# Reshaping an antibody's interface with the toxin CcdB

The starting design was an antibody Fv, a pair of heavy and light variable domains, set against the toxin CcdB from Sulfitobacter. All structures and binding effects described here were predicted by computer, and none was measured in a laboratory.

Target sequence: MSKYNLHPTQVEGEYLLDVQTDLLDVQSTRMMVPVLPQAAVPNAVRSLHPAFDMDGKMFVMATHLMGAVPKAALRPPIRNFAEHGDQITRALDFLFQGY

Starting design: VH: QVQLQQSDAELVKPGASVKISCKASGYTFTDYGMHWAKQKPEQGLEWIGYIVPKDGSTKYNEKFKGKATLTADKSSSTAYMQLNSLTSEDSAVYFCKRFDLNHWGQGTTLTVSS VL: DIQMTQSPASLSVSVGETVTITCRASENIVNLVAWYQQKQGKSPQLLVYAASNLADGVPSRFSGSGSGTQYSLKINSLQSEDFGSYYCQHTVLLILTFGGGTRLEIK

Structure prediction before any mutation:
Amino acid sequence: MSKYNLHPTQVEGEYLLDVQTDLLDVQSTRMMVPVLPQAAVPNAVRSLHPAFDMDGKMFVMATHLMGAVPKAALRPPIRNFAEHGDQITRALDFLFQGY
Amino acid sequence: QVQLQQSDAELVKPGASVKISCKASGYTFTDYGMHWAKQKPEQGLEWIGYIVPKDGSTKYNEKFKGKATLTADKSSSTAYMQLNSLTSEDSAVYFCKRFDLNHWGQGTTLTVSS
Amino acid sequence: DIQMTQSPASLSVSVGETVTITCRASENIVNLVAWYQQKQGKSPQLLVYAASNLADGVPSRFSGSGSGTQYSLKINSLQSEDFGSYYCQHTVLLILTFGGGTRLEIK
Repeated sequence: MSKYNLHPTQVEGEYLLDVQTDLLDVQSTRMMVPVLPQAAVPNAVRSLHPAFDMDGKMFVMATHLMGAVPKAALRPPIRNFAEHGDQITRALDFLFQGY
Repeated sequence: QVQLQQSDAELVKPGASVKISCKASGYTFTDYGMHWAKQKPEQGLEWIGYIVPKDGSTKYNEKFKGKATLTADKSSSTAYMQLNSLTSEDSAVYFCKRFDLNHWGQGTTLTVSS
Repeated sequence: DIQMTQSPASLSVSVGETVTITCRASENIVNLVAWYQQKQGKSPQLLVYAASNLADGVPSRFSGSGSGTQYSLKINSLQSEDFGSYYCQHTVLLILTFGGGTRLEIK
């Protein structure tokens, strides 16, 4: 299960969120969105950039910065955001549809 | 200790190709990707792309597509960058940099002279 | 494409002075900005990561700050070993963007 996995990067506080369906898991890449400390995204748009509490710190999904990342480049995930799936889906819908 | 040892300086003619190596030691080579960057004399750094040694996946700065080709040899723990169709604009120091904040190779100076 | 513009391009100062180097992004960016020091003929060395976190072993006279489009590296009470070049770097989706650099020279 790769969808909604949250992967740390080399930069403390930066994560990549996997937003791709597991039905397309035969590709060498996954569609990823940066997840960053709230202070790192000073002009967040509420519908586009949902916020999440992780261990008492607030993080923001930078949905407009989505892109493909090679699966092999990803560090092991530290958690899965499936519990936030509705928020994530709404942010993606806002990015692509405007509502 | 993590070390990235790059190949020696190169002096080449326009139109040639060159292959710069970056030999990794002190860690599991396939656990980290490798960036490459260009630094022209008296200019800043420019990102070329990266390679993921585990499966050979690459990503390139669009500016360097067709100019640079990134490969890796897992058996020798070595990353490579080939530069093709060299011109004087390719004269620079080239660095490899591991997928972390701290580890750079020592740089390889490329001089392309007519 | 995000571009990072450093200023000043060069700066001539004396030991003991305080200097500030700035890095301006072409649009609002996230605070994943690092600062590197590079001595002539050497590879870059990390000073600051995530805009304001000091790397291990870096003297406390260095500090980073900023958000949005404006990021700064400050060096208090400059020492002789601090002369060299400085670069900002932004990271997104494992892609690196560097500033043009600042050369810090002895007056």

Numbering runs sequentially along each chain. Antibody residues are labelled heavy or light, and all others belong to the target.

The antibody's binding loops, or CDRs, met a largely nonpolar surface. In CDR-H2, heavy Tyr50, Val52, Lys54, Asp55 and Ser57 covered target Pro70 and the helical Ala72 and Ala73. Heavy Asp100 in CDR-H3 lay against target Gln10. Light Val30, Asn31 and Leu32 in CDR-L1 met target Glu14, Leu36 and Ala40, with a backbone hydrogen bond to Ala40. In CDR-L3, light Val92 touched target Leu65, while light Leu93 rested on the target's strand residues Met32, Pro34, Gly67 and Val69.

## CDR-H2 and the light loops

The first candidate put histidine in place of heavy Tyr50, asparagine in place of heavy Asp55 and glycine in place of light Leu94 in CDR-L3. The predicted call was greatly reduced binding. The original heavy residues had covered target Pro70 and Ala72, and the leucine had grazed Gln10, Val69 and Ala73. No reliable pose emerged, so lost nonpolar surface was only a possible cause.

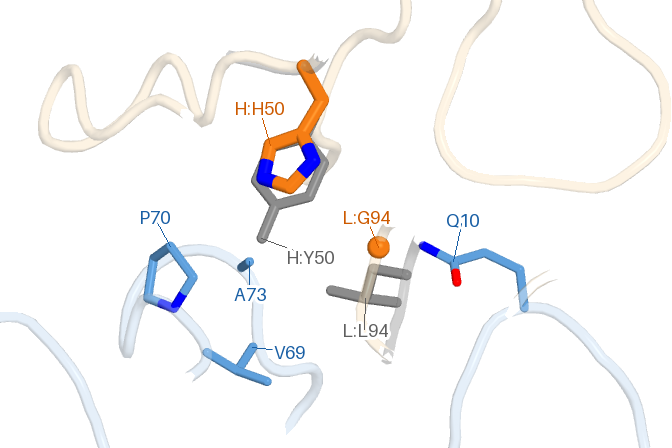
Glycine at light 94 and histidine at heavy 50 are overlaid on the earlier pose, with old side chains gray, new ones orange and target Gln10, Val69, Pro70 and Ala73 blue. Throughout, dashed lines are the polar contacts of just the one model drawn; the text goes by what most predictions agree on, which may be fewer bonds.

Next came phenylalanine in place of heavy Tyr50, glutamine in place of light Leu93 and histidine in place of light Leu94. This candidate was predicted to bind far more weakly than the baseline, the best design so far. Its position was uncertain, though polar glutamine plausibly suited the greasy patch around target Pro34 and Val69 less well than leucine had.

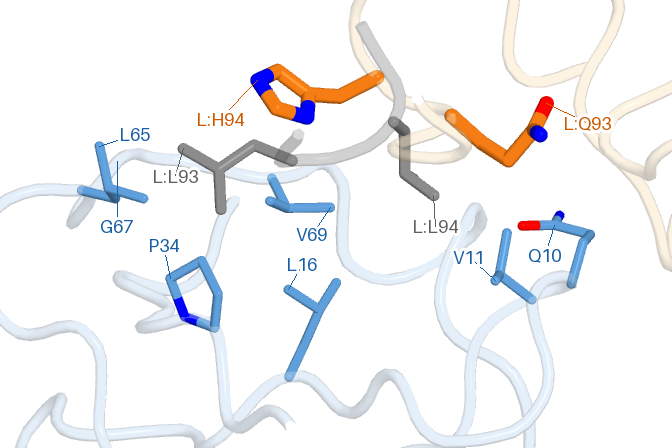
Glutamine at light 93 and histidine at light 94 are overlaid on the earlier pose near target Gln10, Pro34 and Val69.

With phenylalanine in place of heavy Asp55 and tyrosine in place of light Val92, computed binding dropped sharply. Both swaps put rings where smaller side chains had met target Ala72 and Leu65. Crowding was conceivable, but there was no dependable pose to confirm it.

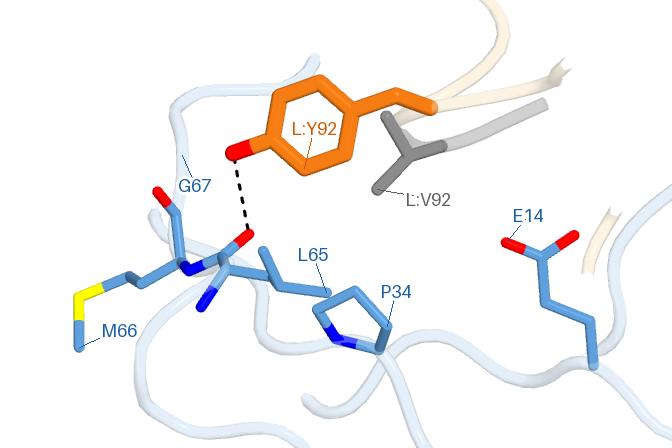
Tyrosine in place of light Val92 is shown with target Glu14, Pro34 and Leu65.

Another candidate combined proline in place of heavy Tyr50, leucine in place of light Ile29 in CDR-L1 and glutamine in place of light Ala50 in CDR-L2. Its modelled hold was much looser. The light residues had only brushed the target, whereas the tyrosine had rested on target Pro70. Proline may have distorted CDR-H2, although the new contacts could not be established.

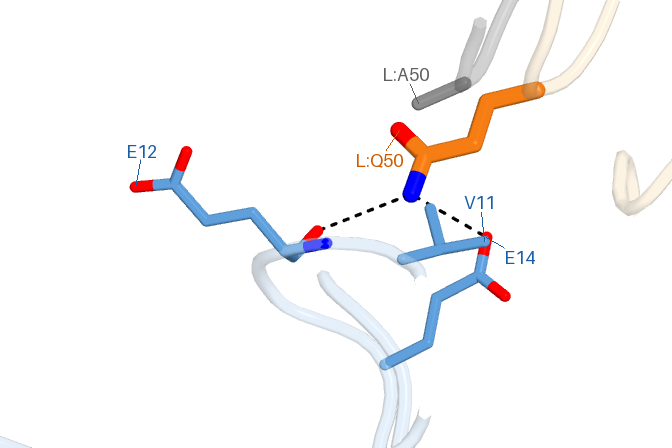
Glutamine in place of light Ala50 appears beside target Val11, Glu12 and Glu14.

Valine in place of heavy Asp55, with methionine in place of heavy Phe99 in CDR-H3, was predicted to reduce binding greatly. The aspartate had touched target Ala72, and the phenylalanine had skimmed Gln10 and Ala73. Without a trustworthy pose, the loss went unexplained.

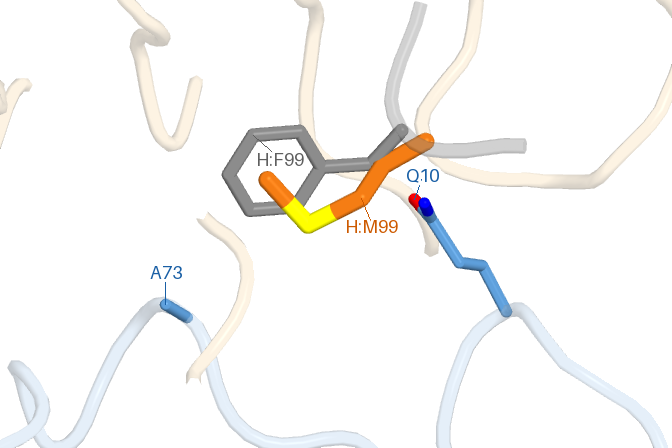
Methionine in place of heavy Phe99 is shown with target Gln10 and Ala73.

A candidate with glycine in place of heavy Lys59 in CDR-H2, proline in place of light Ile29 and leucine in place of the framework's light Tyr49 was expected to bind far more weakly than the baseline. Proline settled against target Val41 and His64, but glycine gave up a faint touch on Ala68, and light Leu93 lost target Met32. The new leucine grazed target Glu12 as the tyrosine had. These shifts did not clearly explain so large a loss, and the starting design remained the baseline.

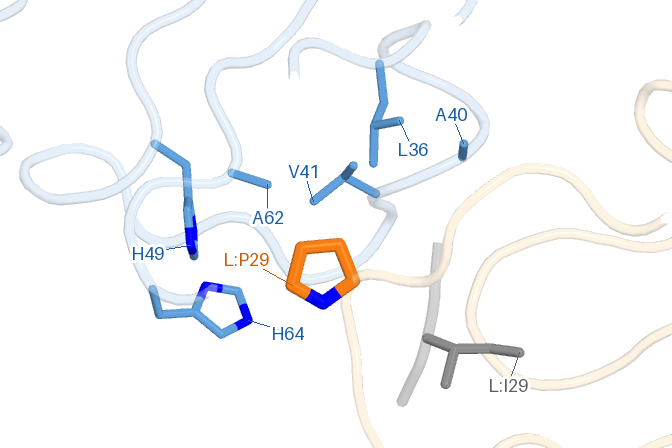
Proline in place of light Ile29 appears near target Val41 and His64, with the old binder overlaid on the new pose.

## CDR-H3, CDR-L1 and their neighbours

Given aspartate in place of heavy Phe99, proline in place of light Leu32 and lysine in place of light Asn53 in CDR-L2, predicted binding rose. The aspartate came just within reach of target Arg75, and the lysine of Glu12, so complementary charges may have helped. Proline kept target Glu14 and traded Leu36 for Ala40. Elsewhere, heavy Leu101 gained target Gln10 and light Ser67 gained Pro42. No swap could be credited alone, and all three entered the baseline.

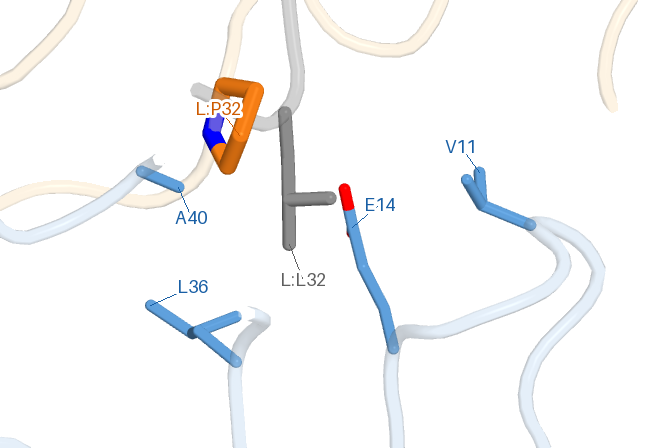
Proline in place of light Leu32 is shown with target Glu14, Leu36 and Ala40.

Tyrosines then went in place of light Val30 and of light Thr91 in CDR-L3. The computed hold became much looser. Where valine had only skimmed target Leu36 and Leu65, the first ring lay against both, plus Val41, Ala62 and His64. The second reached target Gln10, while light Leu93 lost Met32. Broader contact evidently did not guarantee a better fit.

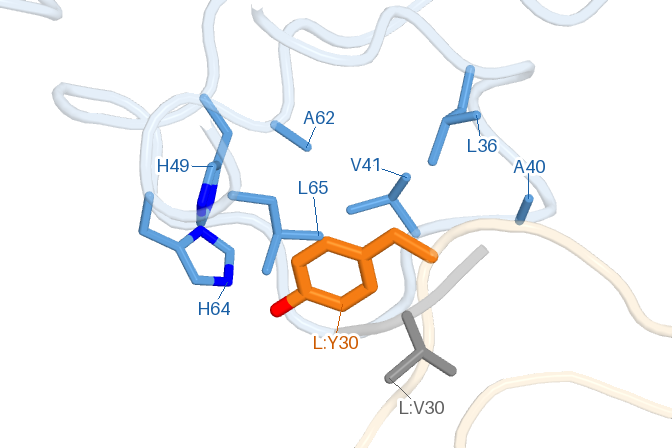
Tyrosine in place of light Val30 appears among target Leu36, Val41, Ala62, His64 and Leu65.

For phenylalanine in place of heavy Lys54, threonine in place of light Ile29 and glutamine in place of light Leu93, the prediction was much reduced binding. The lysine had met target Ala72, the isoleucine Val41 and His64, and the leucine the strand patch. No convincing pose was found, but making two nonpolar contacts more polar was a plausible cost.

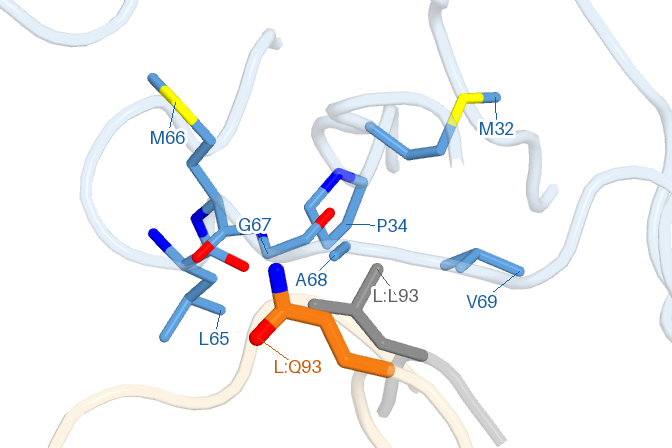
Glutamine in place of light Leu93 is overlaid on the earlier pose near target Met32, Pro34, Gly67 and Val69.

With tryptophan in place of heavy Tyr50, isoleucine in place of light Tyr49 and leucine in place of light Val92, the antibody was modelled to bind far more weakly than the baseline. Tryptophan kept target Pro70 and leucine pressed on Leu65, but isoleucine lost a faint touch on Val11, and light Leu93 lost Met32. Heavy Asp99 even gained a hydrogen bond to target Gln10, and light Lys53 a salt bridge to Glu12, so the contacts offered no clear explanation.

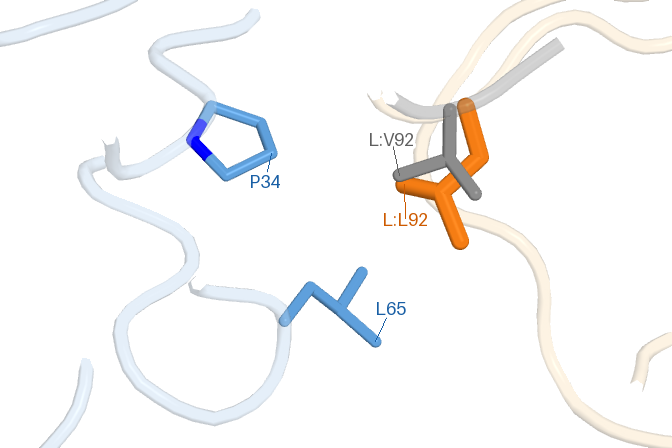
Leucine in place of light Val92 is shown with target Pro34 and Leu65.

Given proline in place of heavy Leu101 in CDR-H3, tyrosine in place of light Val30 and leucine back in place of light Pro32, computed binding rose. The tyrosine turned a marginal contact into packing against target Leu36, Val41, His64 and Leu65, this time with a hydrogen bond to His64. Leucine recovered target Leu36, proline kept Gln10, and light Tyr49 settled on Val11.

Light Leu93 again lost target Met32, which made that loss a poor explanation for earlier setbacks. The previous light Tyr30 candidate may instead have suffered from light Tyr91 or from having proline at light 32. All three swaps were carried forward.

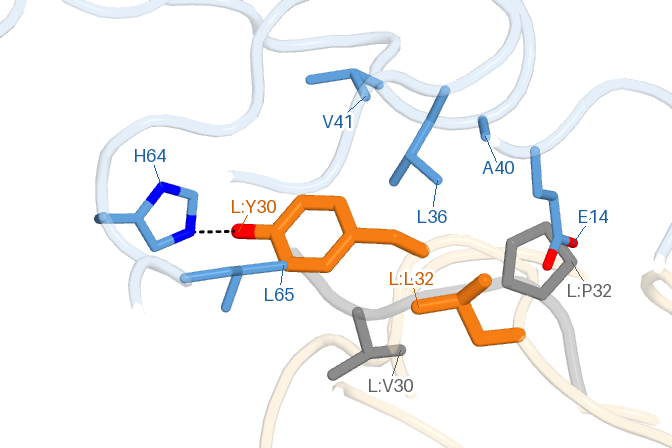
Tyrosine at light 30 and leucine at light 32 appear with target Glu14, Leu36, Val41, His64 and Leu65.

## Around target Ala73 and Leu36

The next swaps were proline in place of heavy Gly33 in CDR-H1 and phenylalanine in place of light Leu94. The predicted hold tightened. Glycine had made no steady contact, but proline met target Ala73. Phenylalanine lay against target Leu16, Val69 and Ala73, where leucine had only grazed the latter two. Heavy Asp99 also gained a salt bridge and a backbone hydrogen bond with target Arg75, although heavy Asp100 left Gln10. Together the swaps probably filled nonpolar space better, and both joined the baseline.

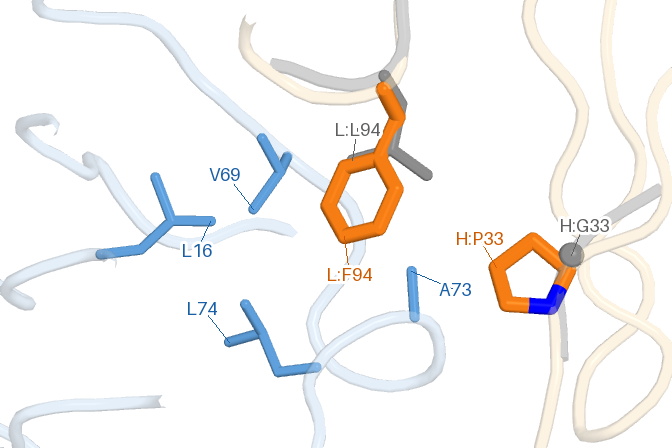
Phenylalanine at light 94 and proline at heavy 33 are shown with target Leu16, Val69 and Ala73.

Phenylalanine in place of heavy Pro33, leucine in place of heavy Pro101 and phenylalanine in place of light Tyr30 were predicted to reduce binding greatly. The heavy positions still met target Ala73 and Gln10, but heavy Val52 lost Pro70. Lacking a hydroxyl, light Phe30 made no hydrogen bond to target His64, and it exchanged Leu65 for His49 and Ala62. That missing bond may have mattered, though it was not tested alone.

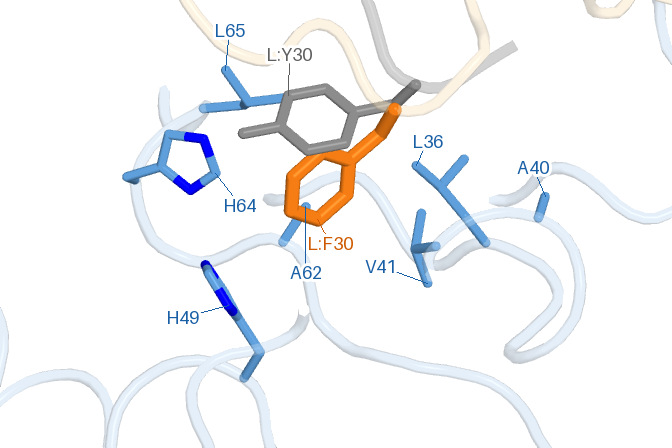
Phenylalanine in place of light Tyr30 appears among target Leu36, Val41, His49, Ala62 and His64.

The candidate with valine in place of heavy Lys54 and tyrosine in place of light Ala50 was expected to bind more weakly than the baseline. Valine kept target Ala72, and tyrosine reached Pro37 where alanine had brushed Val11 and Glu14. Light Tyr49 traded packing on target Val11 for a hydrogen bond to Glu12, and heavy Asp99 gained one to Gln10. Such bonds compete with water and perhaps did not repay the rearrangement.

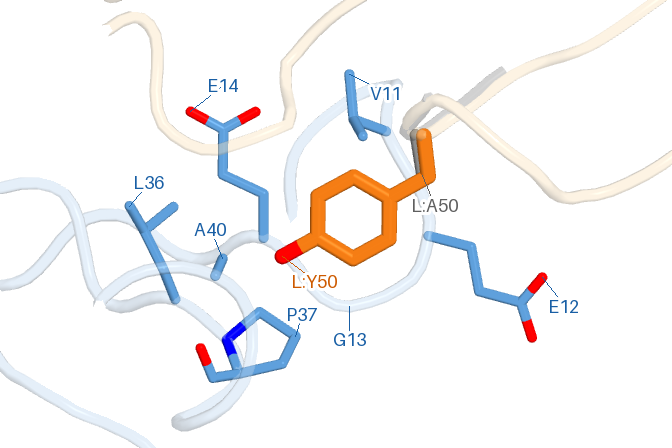
Tyrosine in place of light Ala50 is shown with target Val11, Glu12, Glu14 and Pro37.

With tyrosine in place of heavy Asp55, histidine in place of light Tyr30 and proline in place of light Leu32, modelled binding dropped steeply. The aspartate had met target Ala72, and both light residues had covered Leu36. The complex could not be placed reliably, and since light Pro32 had once been part of an improvement, proline was not an obvious sole culprit.

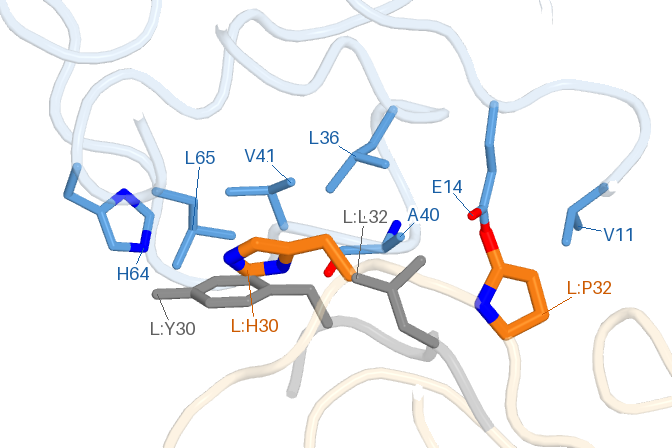
Histidine at light 30 and proline at light 32 are overlaid on the earlier pose near target Glu14, Leu36 and His64.

## What CcdB wants from a binder

The best design was the candidate that introduced heavy Pro33 and light Phe94, retaining heavy Asp99, heavy Pro101, light Tyr30 and light Lys53. It was predicted to bind far better than the start, with a confidently modelled interface.

Final design: VH: QVQLQQSDAELVKPGASVKISCKASGYTFTDYPMHWAKQKPEQGLEWIGYIVPKDGSTKYNEKFKGKATLTADKSSSTAYMQLNSLTSEDSAVYFCKRDDPNHWGQGTTLTVSS VL: DIQMTQSPASLSVSVGETVTITCRASENIYNLVAWYQQKQGKSPQLLVYAASKLADGVPSRFSGSGSGTQYSLKINSLQSEDFGSYYCQHTVLFILTFGGGTRLEIK

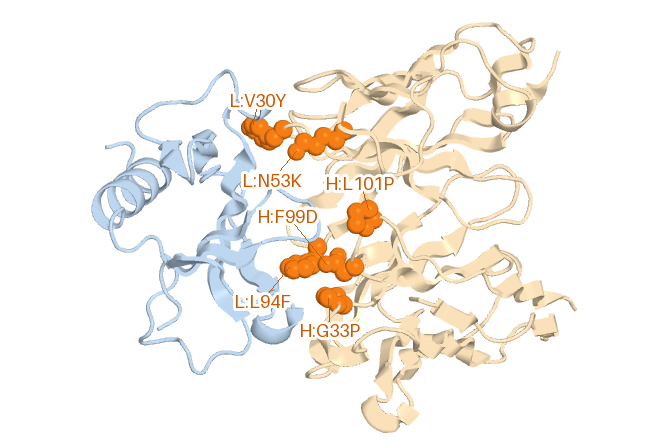
The final complex shows the target in pale blue and the binder in pale orange, with side chains that differ from the start as orange spheres.

The predictions favored fitted nonpolar contacts with a few well-placed polar groups. On the light chain, that meant tyrosine at 30 with a hydrogen bond to target His64, leucine at 32 beside target Leu36, leucine at 93 on the strand patch and phenylalanine at 94 against target Leu16, Val69 and Ala73. On the heavy chain, they favored compact prolines at 33 and 101, against target Ala73 and Gln10, and an acidic side chain at 99 facing target Arg75.

They also favored leaving CDR-H2 intact over target Pro70 and Ala72, since every candidate that altered it fared worse. Candidates with glutamine at light 93, larger side chains at light 50, 91 or 92, or other rings replacing light Tyr30 were likewise disfavored. Because swaps always came in groups, these preferences describe combinations more securely than individual residues.